The target is the ribosomal protein/NADH dehydrogenase domain-containing protein from Hypocreales.

Target sequence: MSAKFAFAKSLKEVRFLFCQTSEQSAAVRSFLTKQYPAIKQANPNTPILLREAAGTLPKVYARFDFGTEKSQSLEGLSDKQIEDTVSGLVTKA

Starting minibinder: PSLWEKLKRLVDEYFGELLGEDYSAKSPEEILAGIEAGAYTVILTILAQMFYGKPGEVSEEDVEEVRRLILENKEDFIEFVRRKLEELEEQ

This is the structural model for those sequences.
């Protein structure tokens, strides 16, 4: 279990948006199936929401204290790039 | 305790995160129909990893066993999901 996914204390929830069948979401689906259990175990008190929607492009949202929200498109990223992008988003206030 | 009861406890623990607000507009029957049609593979794969204790290493057969357990218990699954959706609306 790596500190790479130790969530910032101000992080209230993470949401992943992706399509269940599209090629554009294949890397995000792979990332989630491989890493969700470990990430959740490292951060048991922070909701990690998975949202499948037909036709949507892959994206991750982080909601912080005081209504602040940050997001990043995951379109076109490899598994490693998704890992780095998500880590950067969830570990910074 | 049956395999179905063990799976149901796991779904109960992660229900809001895996079936969250995006699925709250669907009826329990619509969710079940999606499962039967082969949808929700990411969610079922995650559940299978937790159910069998194989993080990162479940087979397609493991995932299909989880799907089969749900489909063999359709009526109980529908009632269970209905109750959980009602609990989420109260929050």
């Amino acid at each position: 279990m790596s500190a790479k996914f130790a969530f910032a204390k101000s992080l209230k929830e993470v949401r992943f948006l992706f399509c269940q069948t599209s090629e554009q979401s294949a890397a995000v689906r792979s990332f989630l199936t491989k890493q969700y259990p470990a990430i959740k175990q490292a951060n048991p008190n922070t909701p990690i929401l998975l949202r499948e929607a037909a036709g949507t492009l892959p994206k991750v949202y982080a909601r912080f204290d005081f209504g602040t929200e940050k997001s990043q498109s995951l379109e076109g990223l490899s598994d490693k790039q998704i890992e780095d992008t998500v880590s950067g988003l969830v570990t910074k206030a | 305790p049956s395999l179905w009861e063990k799976l149901k406890r796991l779904v109960d623990e992660y229900f809001g995160e895996l079936l969250g607000e995006d699925y709250s507009a669907k009826s329990p029957e619509e969710i079940l129909a999606g499962i039967e049609a082969g949808a929700y593979t990411v969610i079922l794969t995650i559940l299978a990893q937790m159910f069998y204790g194989k993080p990162g290493e479940v087979s397609e057969e493991d995932v299909e066993e989880v799907r089969r357990l749900i489909l063999e218990n359709k009526e109980d699954f529908i009632e269970f999901v209905r109750r959980k959706l009602e609990e989420l609306e109260e929050q």

Every structure and outcome below reflects a computer's prediction of the interface, with nothing measured in a lab.

## Round 1: Q49L

The binder's Q49, in helix 3, hydrogen-bonds to the backbone of target T33. What happens with leucine there?

Q49L is predicted to bind worse, so the starting design remains the incumbent, the best so far. Leucine only grazes T33, and losing the hydrogen bond probably outweighs a new salt bridge between binder E21 and target R15.

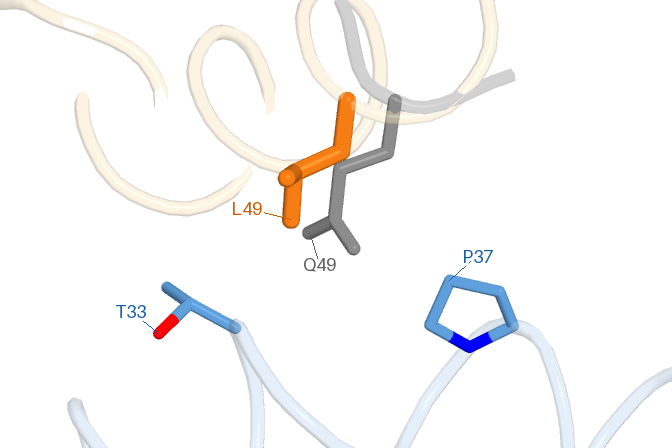
Q49L beside target T33 and P37, with the old side chain gray, the new one orange and target residues blue. These views use one predicted model apiece and draw its polar contacts as dashes; the description keeps to bonds found in a majority of the models.

## Round 2: A39T

Binder loop residue A39 brushes target Q20. Does a threonine make a difference?

Predicted binding stays about the same, and the change is dropped. T39 makes only glancing contact with target Q20 and E52, and contact shifts around target L50 bring no apparent benefit.

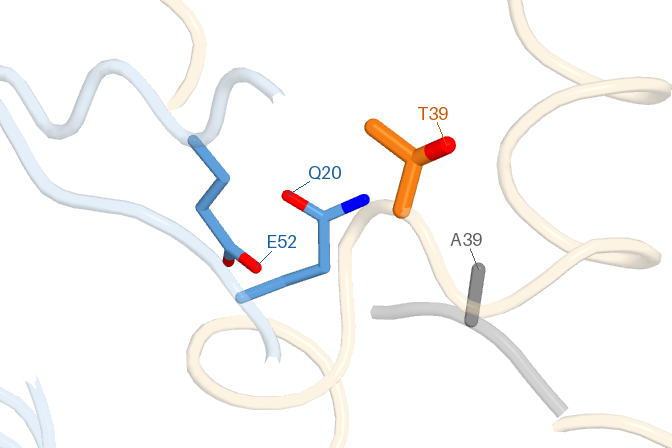
A39T with target Q20 and E52.

## Round 3: A39T/T45N

What if A39T comes with T45N, replacing a helix 3 threonine that rests on target T33?

The pair is predicted to bind better and becomes the incumbent. Since A39T alone is neutral, the comparison points to N45, at least in this setting. The contacts don't explain why: asparagine rests on T33 too.

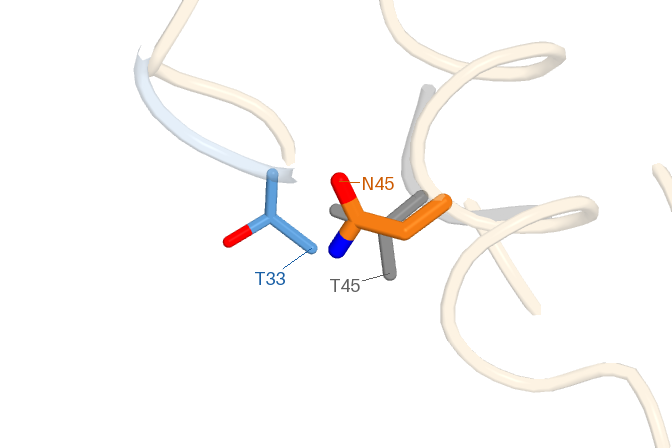
T45N with target T33.

## Round 4: Y14I/L18F

In binder helix 1, Y14 lies against target K40 and L18 against target L50. How does Y14I/L18F fare?

It is predicted to bind worse. I14 settles against target Y36, while F18 finds no lasting contact. Either lost interaction could be responsible.

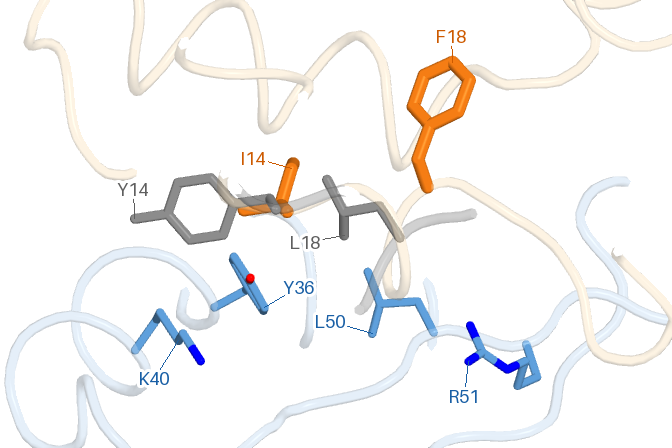
Y14I/L18F with target Y36, K40, L50 and R51.

## Round 5: I46G

Binder I46, in helix 3, packs against target Y36. What does removing its side chain do?

The glycine variant is predicted to bind far worse, with no reliable placement on the target. Glycine probably both removes a hydrophobic partner for the ring and loosens the helix.

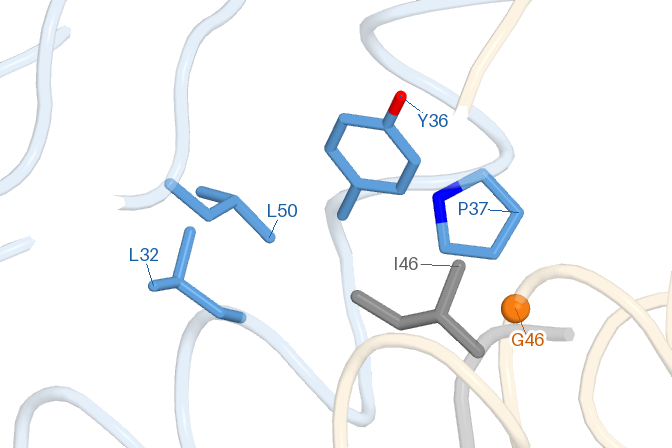
I46G with target L32, Y36, P37 and L50.

## Round 6: G16K

The backbone of binder G16, in helix 1, hydrogen-bonds to target R51. What follows from adding a lysine side chain?

G16K is predicted to bind better and is carried forward. The bond to R51 persists, while binder E17 loses its hydrogen bond to target Y36. No new contact accounts for the gain, though lysine may steady the helix.

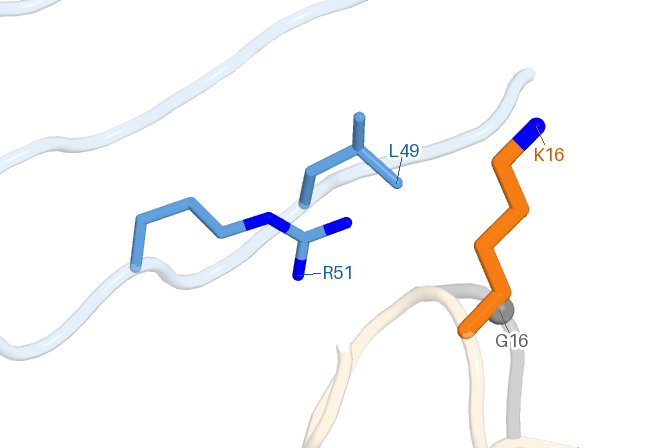
G16K with target L49 and R51.

## Round 7: E17L

Binder E17, in helix 1, forms a salt bridge with target K40, lies along P47, I48 and L49, and hydrogen-bonds with I48, L50 and R51. How does leucine compare?

E17L is predicted to bind far worse. Only faint contacts with target I48 and L49 survive. The carboxylate seems to anchor the whole network, including bonds made by the binder's backbone.

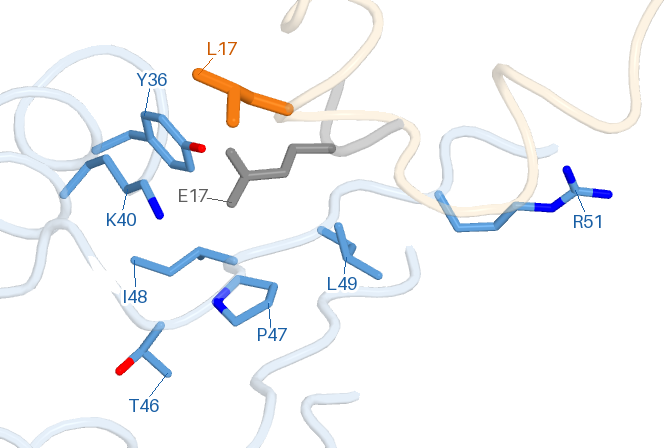
E17L with target K40, P47, I48, L49 and R51.

## Round 8: I46W

Binder I46 leans on target Y36. What happens with a tryptophan in its place?

The result is predicted to bind much worse. W46 reaches target Y36 and P37, and new contacts form elsewhere, but binder L18 loses target Y36 and L50, and binder V42 loses target T33. The large ring probably pries neighboring contacts apart.

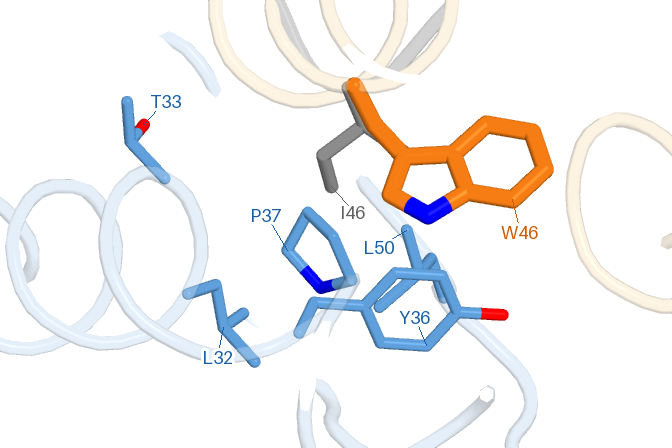
I46W with target T33, Y36, P37 and L50.

## Round 9: N45T

Binder N45 sits against target T33. Does returning to threonine matter?

Predicted binding is essentially unchanged, and the incumbent keeps N45. Threonine makes the same contact, so asparagine's earlier advantage may depend on the surrounding sequence.

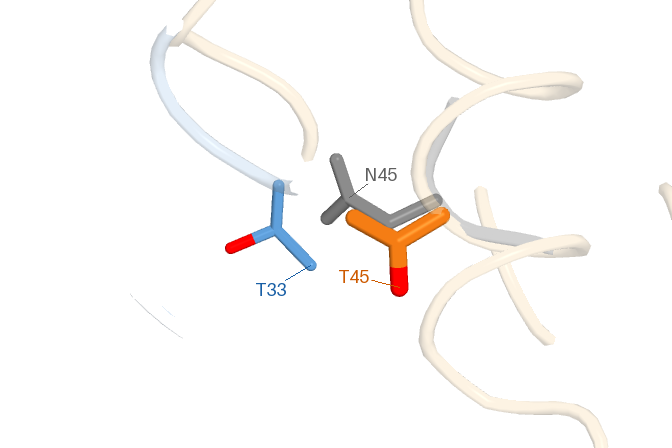
N45T with target T33.

## Round 10: N45Q/I46Y

Binder N45 and I46 touch target T33 and Y36, respectively. What comes of enlarging both with N45Q/I46Y?

This variant is predicted to bind far worse, and its position on the target is uncertain. As with tryptophan, a ring at 46 may be too bulky, although Q45 could share the blame.

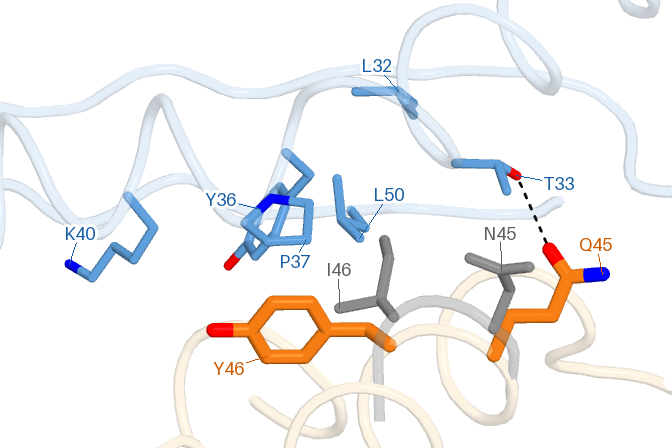
N45Q/I46Y with target T33, Y36, P37 and K40.

## Round 11: E17V

How does valine do in place of binder E17, the salt-bridge partner of target K40?

E17V is predicted to bind much worse. It retains only packing against target P47. Like leucine, valine has no charge or hydrogen-bonding side chain, which likely explains the lost network.

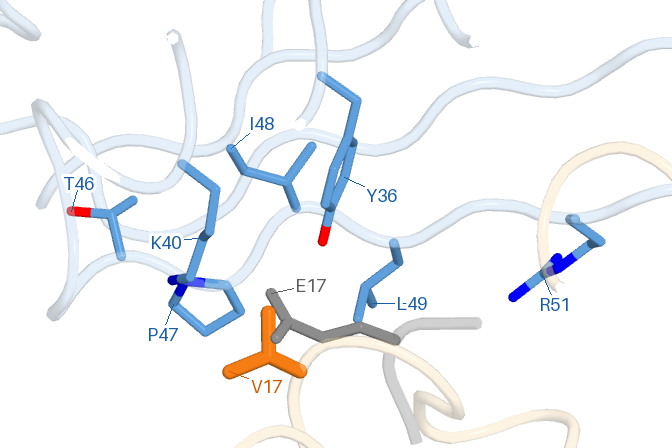
E17V with target Y36, K40, P47 and I48.

## Round 12: V42R/L44F

In binder helix 3, V42 nestles among target F18, R29 and T33, while L44 has no consistent target contact. What does V42R/L44F do?

The pair is predicted to bind far worse, and no dependable arrangement of the complex emerges. A long, positive arginine may fit poorly beside target R29, but this round cannot separate the two changes.

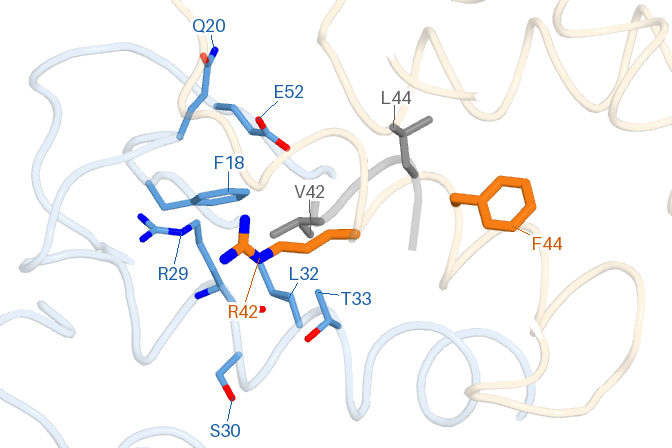
V42R/L44F overlaid on the incumbent's pose, with target F18, R29 and T33.

## Round 13: Y14F/T39G/M50Y

Binder Y14 rests on target K40, T39 skims target Q20 and E52, and M50, in helix 3, just reaches target P37. How does Y14F/T39G/M50Y compare?

Predicted to bind better, the trio becomes the incumbent. Y50 packs against target Y36 and P37, while F14 and G39 touch the target only lightly. Aromatic rings often pair well with proline, making Y50 a plausible contributor, though its effect is not isolated.

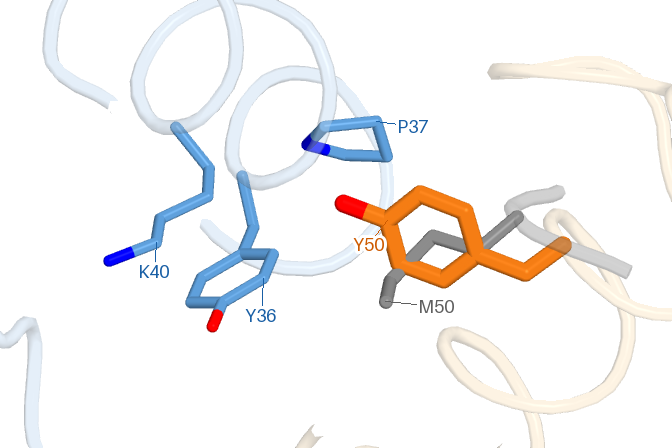
M50Y with target Y36, P37 and K40.

## Round 14: E17S/G20V/G39R

Binder E17 pairs with target K40. In the binder's loops, G20 bonds through its backbone to target R51, and G39 grazes target Q20. What is the effect of E17S/G20V/G39R?

The combination is predicted to bind worse. S17 keeps hydrogen bonds to target I48 and L50 but lacks the salt bridge, and V20 lets go of R51. New links from R39 to target E52 and from binder E21 to R51 apparently cannot compensate.

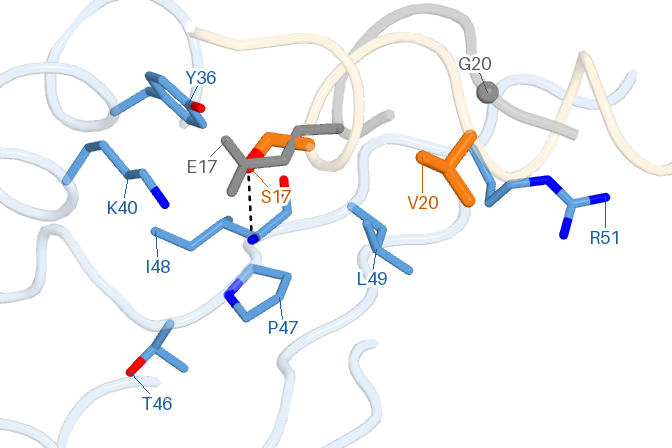
E17S/G20V with target K40, I48 and R51.

## Round 15: K26R/Q49T/Y50M

Binder loop residue K26 brushes target E52, Q49 hydrogen-bonds to target T33, and Y50 covers target Y36 and P37. Where does K26R/Q49T/Y50M lead?

It gives a design predicted to bind worse. R26 gains a salt bridge with E52, but T49 lacks the hydrogen bond and M50 hardly reaches P37. The helix 3 losses probably dominate.

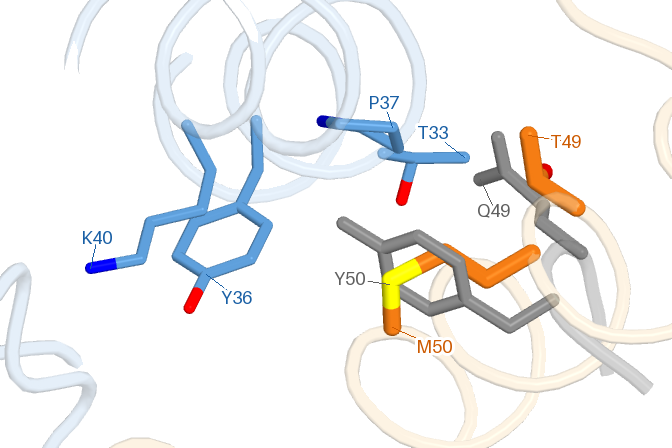
Q49T/Y50M with target T33, Y36, P37 and K40.

## Round 16: E21S

Binder loop residue E21 lightly touches target R51. Does serine alter the picture?

The variant is predicted to bind about as well as the incumbent, which stays. S21 has no stable target contact, suggesting that glutamate contributes little here.

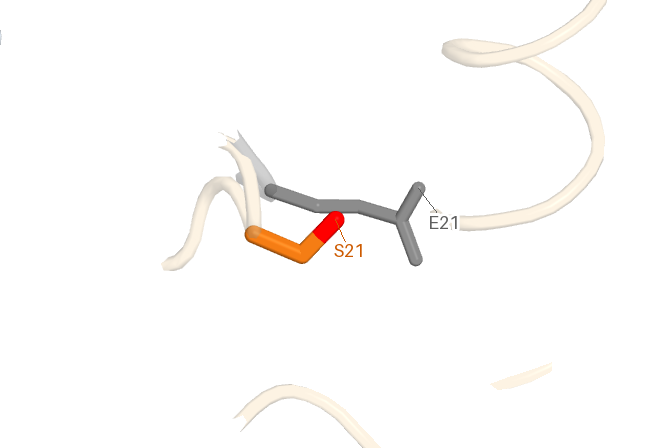
E21S, with no target residue near enough to draw.

## Round 17: E17D

Binder E17 bonds with target Y36, K40, I48, L50 and R51. What happens with aspartate, one carbon shorter?

E17D is predicted to bind better and is kept. D17 preserves those bonds and packs against Y36. Binder F14 also settles on Y36, binder K16 meets target P47, and binder T41 hydrogen-bonds to target Q20. The shorter acid may let the surfaces sit closer.

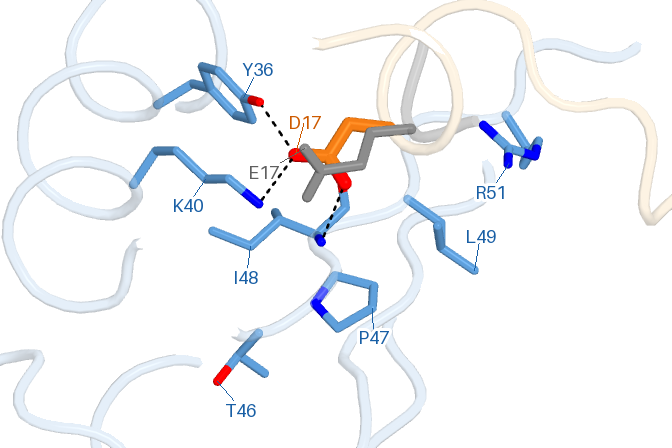
E17D with target Y36, K40, P47, I48 and R51.

## Round 18: V42R

Binder V42 still contacts target F18, R29 and T33. What does V42R do on its own?

Alone, it is predicted to bind far worse and cannot be placed with confidence. Arginine is thus enough to cause a large drop without L44F, probably through crowding or repulsion from R29.

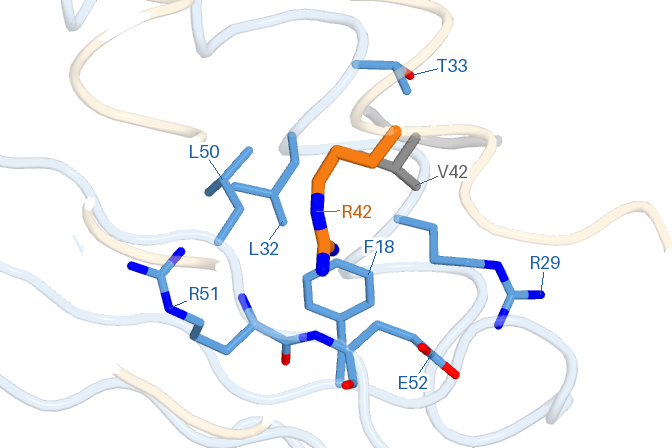
V42R overlaid on the incumbent's pose, with target F18, R29 and T33.

## What this target wants

The best of the series is the round 17 design, which carries Y14F/G16K/E17D/A39G/T45N/M50Y and is predicted to bind far better than the start.

Final sequence: PSLWEKLKRLVDEFFKDLLGEDYSAKSPEEILAGIEAGGYTVILNILAQYFYGKPGEVSEEDVEEVRRLILENKEDFIEFVRRKLEELEEQ

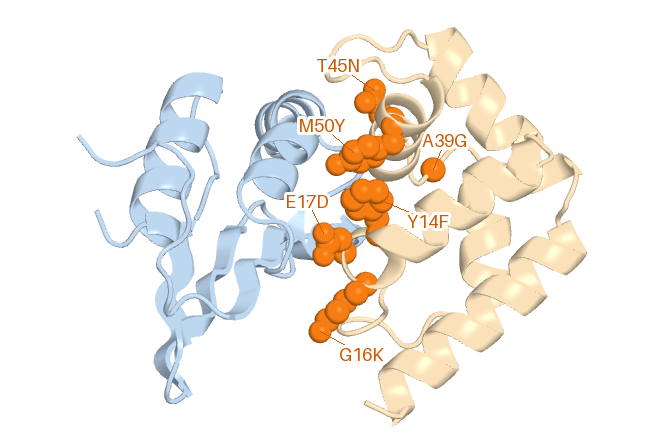
The final complex, with the target pale blue, the binder pale orange and side chains that differ from the start as orange spheres.

In binder helix 1, the predictions favor an acid at 17, preferably aspartate, to pair with target K40 and hydrogen-bond along the strand containing I48 and L50. They also prefer lysine to glycine at 16, and the best design keeps L18 against target L50.

In helix 3, they favor compact hydrophobic side chains: V42 among target F18, R29 and T33, and I46 against target Y36. Glutamine at 49 supplies a hydrogen bond to the T33 backbone. Tyrosine at 50 appears to suit target P37, though it is only tested alongside other changes. Binder positions 21, 39 and 45 look more forgiving.

The predictions argue against hydrophobic replacements at 17, arginine at 42, glycine or large rings at 46, and giving up the hydrogen bond at 49. Extra salt bridges from the binder's loops do not appear to make up for losses at these central positions.